Side-chain swaps in a minibinder for a DJ-1 family protein

The target is a DJ-1 family protein: MAKVYEFLANGFEDIEALAPVDILRRGGVEIQTVSVSGSEYVMSAHGVTLKADVKFEEVKDFEQADLLLLPGGMPGASHLSEHEGLCRLLTAHHAQGKRIGAICAAPFVLGRLGILKGKRATCYPGFEKFLDGATYTQELCTVDGNITTGKGPAAAFIYSFRLLEQLVSREKSEEVKSGMLIPDVIAAHQV

The starting minibinder is: GELSRPERAQFAHILAPNEQFYTYEISHAMKNGDEEAAAELMRLFGEFLRDLAEEYERRKREAN

The two are predicted to dock like this:
């Protein structure tokens, strides 16, 4: 039903990329990882090599997506911002009121494209200077209309559950949280 | 006062990705001949460094 594309560039943040994949798939969402590197293989900011599900140039149906996701990481986020095809896609997707998520450094990509004007948004500390026209919330996750932003790696779970809630339901998001033992983690107060 | 080791580490973890960003983007702008963008990014990097230094000193004062 819901279709999601997540874009991976060399230097992507491991947790921010994989938490949405894990959580959305648990929730029954179709999510594919899309390499923007020209190779099906993408290396994370921490030296982990992933095989993306598809390369950017191979996808023919981006306009059918319900959600586009940008993980952070450096230089990953800068590589995303430099990809002309992705930037055109993000602009067109937003113009149609369709959902976009960006976390950590990645919200700067949306700011650079003018997408965050008048929005409330969060990002990794220091990157708030590049949310061009947004109100910086400092929250772990901010949802404003069709735009969802996350603060950083530790917020990737909260961010992913907020995305699942929007794509499917609050009930599905709570079901996935329970299955992943999130309530046990919260009750333990050990992190 | 003194900041704890975790508090000092937090500043290092904030600095590192911002430094990578500014270094990358300034170099990119300069290589493309976009001197106006490079200069603005240099100014913003300076503001970031000042803001970070002020926050560091503020937290040290509160640690006492």
């Amino acid at each position: 039903m819901a279709k999601v594309y997540e874009f991976l560039a060399n230097g992507f943040e491991d947790i921010e990329a994989l938490a949405p994949v894990d959580i959305l798939r648990r929730g029954g969402v179709e999510i594919q990882t899309v390499s923007v590197s020209g190779s099906e293989y993408v290396m994370s900011a921490h030296g982990v090599t992933l095989k993306a599900d598809v390369k950017f140039e191979e996808v023919k149906d981006f306009e059918q997506a319900d959600l586009l996701l940008l993980p952070g990481g450096m230089p990953g986020a800068s590589h995303l911002s430099e990809h002309e095809g992705l930037c055109r896609l993000l602009t067109a997707h937003h113009a149609q009121g369709k959902r976009i998520g960006a976390i950590c450094a990645a919200p700067f990509v949306l700011g650079r494209l003018g997408i965050l004007k008048g929005k409330r948004a969060t990002c990794y500390p220091g990157f708030e200077k590049f949310l061009d026209g947004a109100t910086y919330t400092q929250e772990l996750c901010t949802v404003d209309g069709n735009i969802t932003t996350g603060k950083g790696p530790a917020a990737a779970f909260i961010y992913s559950f907020r995305l699942l809630e929007q794509l499917v339901s609050r009930e599905k998001s709570e079901e996935v949280k329970s299955g992943m033992l999130i309530p046990d983690v919260i009750a333990a107060h050990q992190v | 006062g003194e900041l704890s080791r975790p508090e000092r580490a937090q500043f290092a973890h904030i600095l590192a990705p911002n430094e990578q960003f500014y270094t990358y983007e300034i170099s990119h702008a300069m290589k493309n001949g976009d001197e106006e963008a490079a200069a603005e990014l240099m100014r913003l990097f300076g503001e970031f460094l000042r803001d970070l230094a002020e926050e560091y000193e503020r937290r040290k004062r509160e640690a006492n």

All structures and binding outcomes described here are computed predictions, not measurements.

Problem: What does P17V+N18W+L44T do to the starting design?

Solution: It scores far below the start, which remains the current lead. Originally, P17 rests on target Y124, N18 hydrogen-bonds to the backbone of target P125, and L44 touches target F130. The variant cannot be placed reliably. Tryptophan may be too bulky to replace asparagine, but any of the swaps could be responsible.

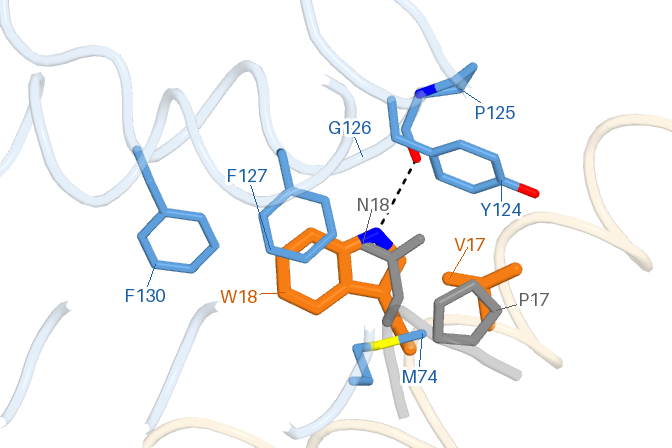
N18W and P17V near target Y124, P125 and F127, with old side chains gray, new ones orange and target residues blue. The close-ups each come from a single predicted structure, whose polar contacts are dashed; the text goes by what most predictions agree on, which may be fewer bonds.

Problem: How does I14R+F48Y+R58E compare with the start?

Solution: Predicted binding is essentially unchanged, and the swaps are not kept. I14 lies against target P125, whereas arginine only grazes target Y124. Either ring at binder position 48 covers target G126, suggesting room for a hydroxyl. Position 58 makes no lasting contact in either form.

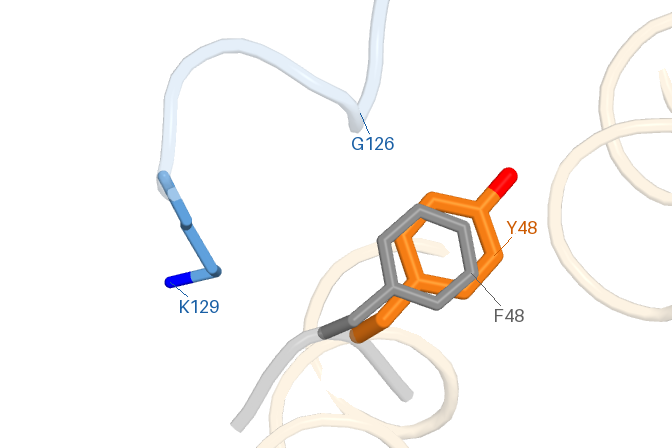
F48Y beside target G126 and K129.

Problem: What follows from Q10R+H28Y in the first helix, with D51E in the second?

Solution: The modelled interaction gets stronger, and this becomes the current lead. Y28 leans on target E82 as histidine did, E51 keeps the salt bridge to target K129, and position 10 still has no steady partner. A larger ring or a longer acid may fit more comfortably, but the unchanged contacts leave the gain unexplained.

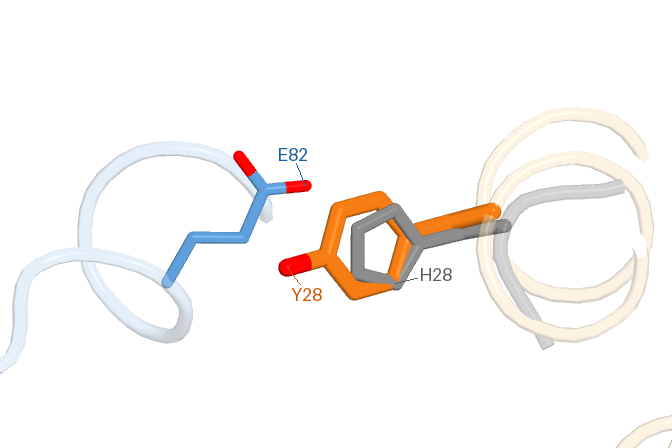
H28Y next to target E82.

Problem: How does the current lead respond to I14V+Y22R+E25L, all in the first helix?

Solution: This step is predicted to weaken binding greatly and is discarded. In the lead, I14 touches target P125, Y22 meets target F130, and E25 forms a hydrogen bond with target S78 and a salt bridge with target R112. Leucine can make neither polar link, a plausible cost, though the variant yields no trustworthy complex to inspect.

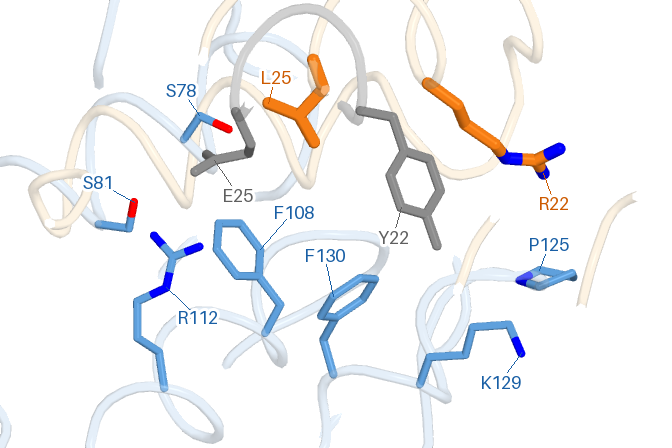
E25L and Y22R, overlaid on the earlier pose, near target S78, R112 and F130.

Problem: What about I14M+F21K+E25V along the same helix?

Solution: It underperforms badly in silico, so the lead stands. Binder F21 normally nestles among target M74, F108, F127 and F130. Burying a charged lysine there is probably costly, and valine cannot supply the salt bridge of E25. With no dependable pose, the part played by each swap, I14M included, is uncertain.

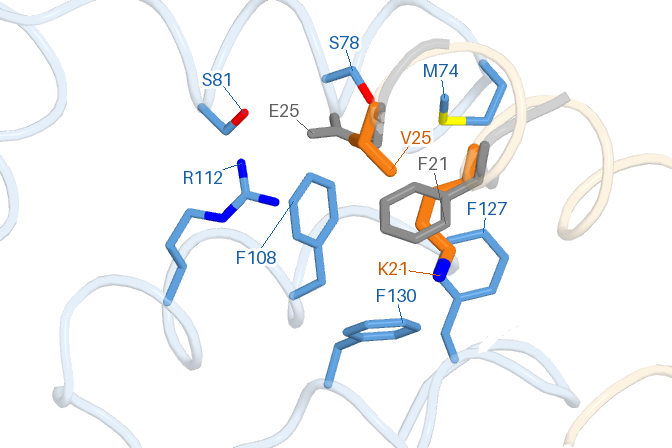
F21K and E25V, overlaid on the earlier pose, with target M74, F108, R112 and F127.

Problem: Where does Y24S+E25W+E47W leave the design?

Solution: It scores far below the current lead and is dropped. In the lead, Y24 hydrogen-bonds to target H79 and E82, while E25 and E47 pair with target R112 and K129. No convincing arrangement emerges for the variant, perhaps because serine lacks the reach of tyrosine and neither tryptophan offers a negative charge.

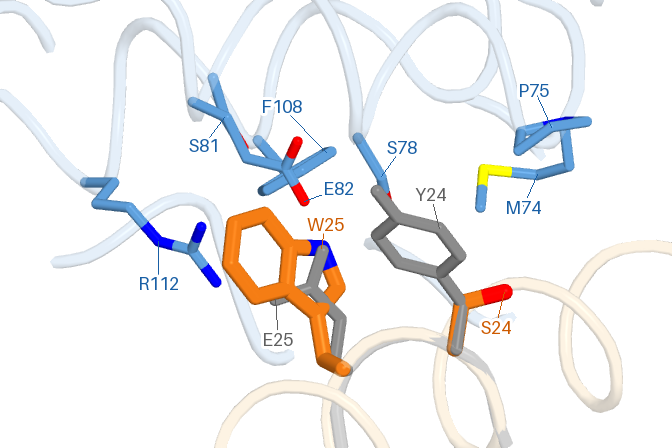
E25W and Y24S, overlaid on the earlier pose, near target P75, S78, E82 and R112.

Problem: What is the effect of E2K+P17F+E55L?

Solution: The step is predicted to boost binding, and all three swaps carry forward. Where proline met only target Y124, F17 also reaches target G73, M74, C104, A105 and F127. Filling this largely nonpolar pocket is the likeliest cause, since binder positions 2 and 55 stay off the interface, though P17F is not tested alone. Removing a proline may also steady the first helix. Elsewhere, binder I14 gains contact with target Y124 and binder Y24 with target M74, while binder H13 loses a backbone hydrogen bond and binder R10 nears the like-charged target K151.

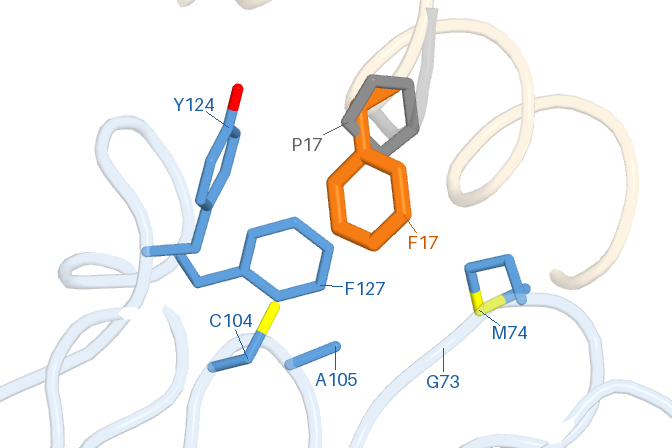
P17F among target G73, M74, C104, A105, Y124 and F127.

Problem: How does H13F+N18F+Q20E fare in the first helix?

Solution: The modelled interaction gets much weaker, and the lead is retained. H13, N18 and Q20 hydrogen-bond to target Y124, the P125 backbone and the M74 backbone, respectively, and all those bonds vanish. F18 and E20 still touch the target, but F13 hardly does, and binder I14 pulls away. Contact alone seems a poor substitute for hydrogen bonds to these target loops.

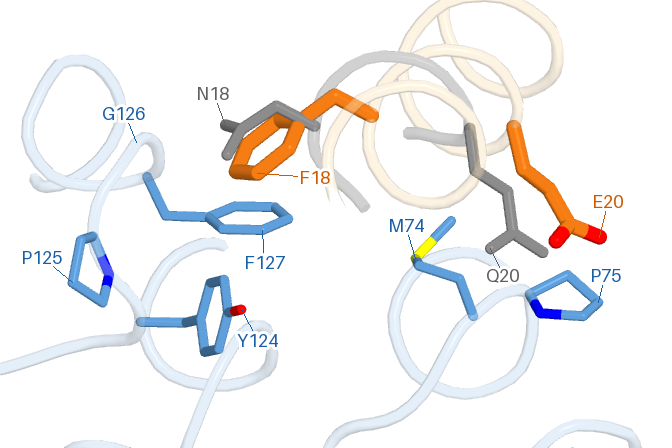
N18F and Q20E beside target M74, Y124, P125 and F127.

Problem: What happens with F17M+Q20W+F21V?

Solution: These swaps are predicted to diminish binding sharply and are set aside. M17 no longer reaches target G73, C104 or A105, and V21 falls short of target F108. W20 adds contact with target P75 but gives up the bond to the M74 backbone. Binder Y24 and L41 lose packing too. The smaller side chains at 17 and 21 probably underfill the space the rings occupied.

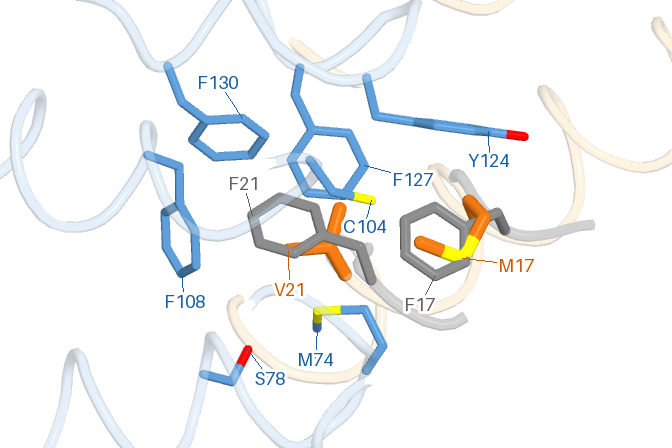
F17M and F21V with target M74, C104, F108, Y124 and F127.

Problem: How does E25D+Y28R+E47Q measure up?

Solution: It underperforms the current lead by a wide margin in silico and is not adopted. The shorter D25 keeps its bond to target S78 but loses target R112 and sits near the negative target E82. Q47 touches target K129 without a salt bridge. R28 gains a bridge to target E82, while binder Y24 loses hold of that residue. The new charge pair apparently cannot repay these losses.

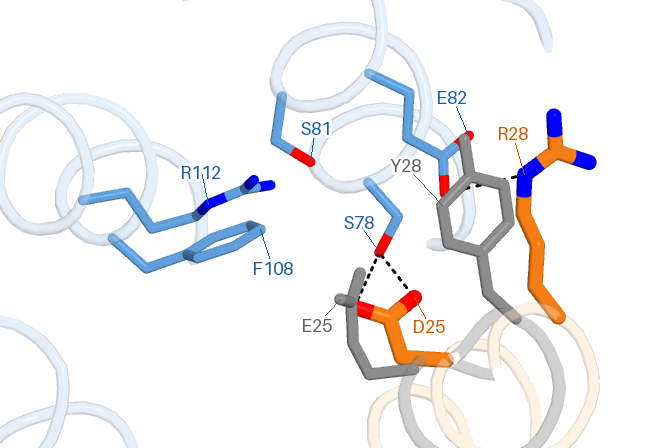
E25D and Y28R near target S78, E82 and R112.

Problem: What comes of N18E+Y28F+L44F?

Solution: Binding is predicted to weaken greatly, leaving the lead in place. E18 still lies against target G126 and F127, but lacks the amide that donates a hydrogen bond to the target's P125 backbone. F28 stays on target E82, and F44 touches target K129 as well as F130. Binder I14, Y24 and F48 each shed some packing, so the missing bond and a shifted fit may both matter.

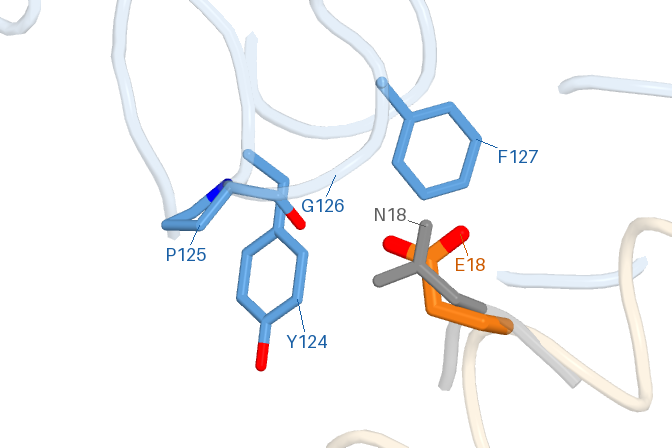
N18E beside target Y124, P125, G126 and F127.

Problem: What does Q20M+Y24L+L41V change?

Solution: The variant scores far below the current lead and goes no further. Y24 spans target M74, P75, S78 and E82, whereas leucine keeps only P75 and makes no hydrogen bonds. M20 loses the bond to the target's M74 backbone, V41 no longer reaches target F130, and binder E25 lets go of target S78. Purely nonpolar side chains seem ill suited to binder positions 20 and 24.

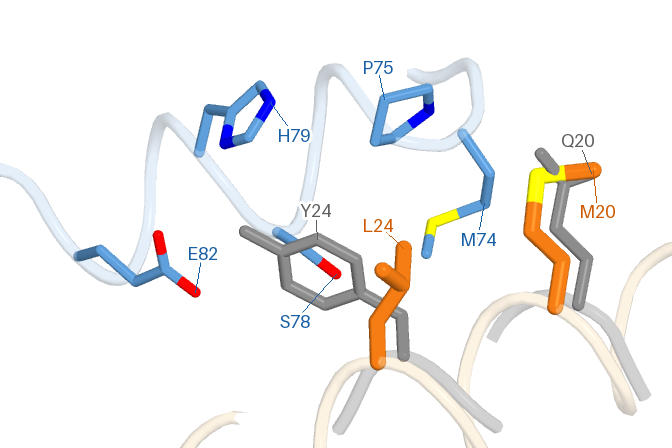
Y24L and Q20M with target M74, P75, S78, H79 and E82.

Problem: How does the first helix take H13L+F17S+Y24F?

Solution: The modelled interaction becomes far weaker, and the lead holds. L13 only brushes target Y124, and S17 retains just Y124 from the pocket phenylalanine filled. F24 packs against target P75, S78 and H79 but has no hydroxyl to bond with H79 and E82. That hydroxyl may matter, though its loss cannot be separated from the other changes.

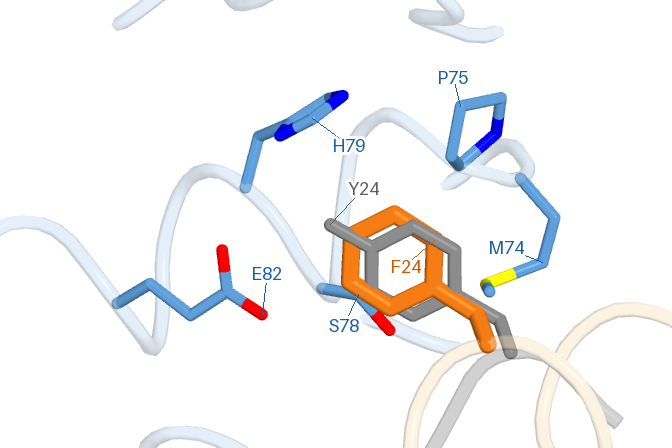
Y24F near target P75, S78, H79 and E82.

Problem: What is the result of H13Y+N18P+G46A?

Solution: It is predicted to diminish binding severely and is rejected. The variant has no reliable placement on the target. Proline cannot make the hydrogen bond from N18 to target P125 and may distort the first helix. H13Y also alters a partner of target Y124, while binder G46 has no steady contact to lose.

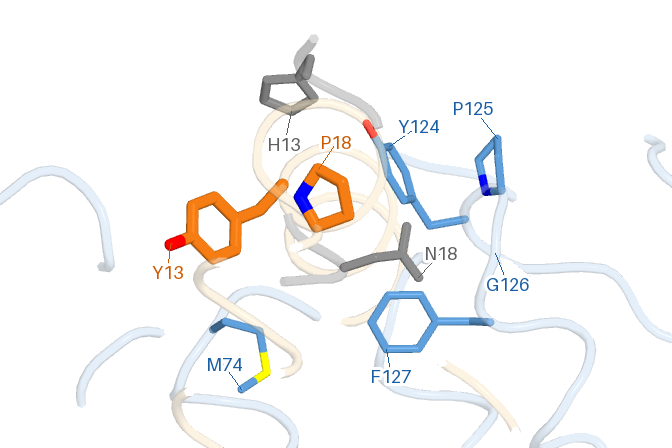
H13Y and N18P, overlaid on the earlier pose, beside target Y124, P125 and G126.

Problem: What do S27K+N32K in the first helix and L52F in the second do together?

Solution: The variant outperforms the current lead in silico and replaces it. None of these positions steadily touches the target before or after, so contacts do not account for the gain. Altered surface charge or packing within the binder might contribute.

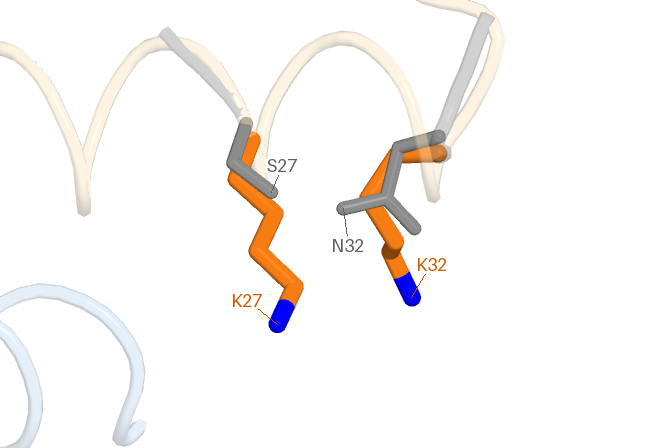
S27K and N32K on the binder, with no target residue near enough to draw.

The best design overall carries E2K+Q10R+P17F+S27K+H28Y+N32K+D51E+L52F+E55L. It scores far above the start, and its interface is predicted with confidence: GKLSRPERARFAHILAFNEQFYTYEIKYAMKKGDEEAAAELMRLFGEFLREFAELYERRKREAN

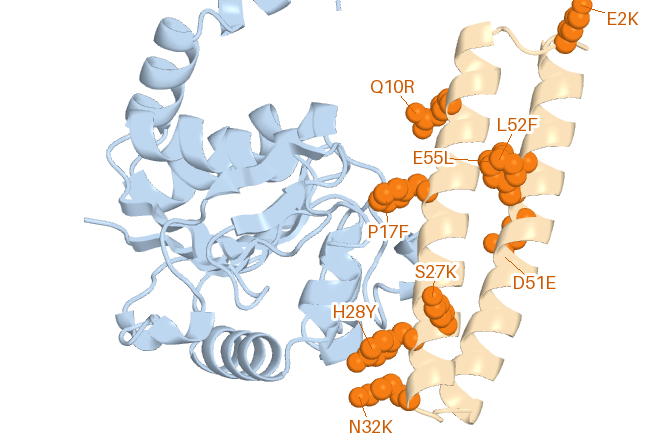
The final complex, with the target pale blue, the binder pale orange and side chains that differ from the start as orange spheres.

Because the swaps come in groups, preferences at single positions are inferences. The predictions favor a first helix with phenylalanine at 17 and 21, filling the nonpolar surface around target M74, A105, F108 and F127. Beside those rings they favor polar partners: N18 and Q20 for the backbone of target P125 and M74, Y24 for target H79 and E82, and E25, long enough to reach target R112. Tyrosine at 28 suits the contact with target E82.

On the second helix, the favored design sets L41 and L44 against target F130, an aromatic ring at 48 over target G126, and acids at 47 and 51 beside target K129. The predictions argue against shrinking 17, 21 or 24, placing a charge at 21, replacing the amides at 18 and 20, and shortening or neutralizing the acid at 25.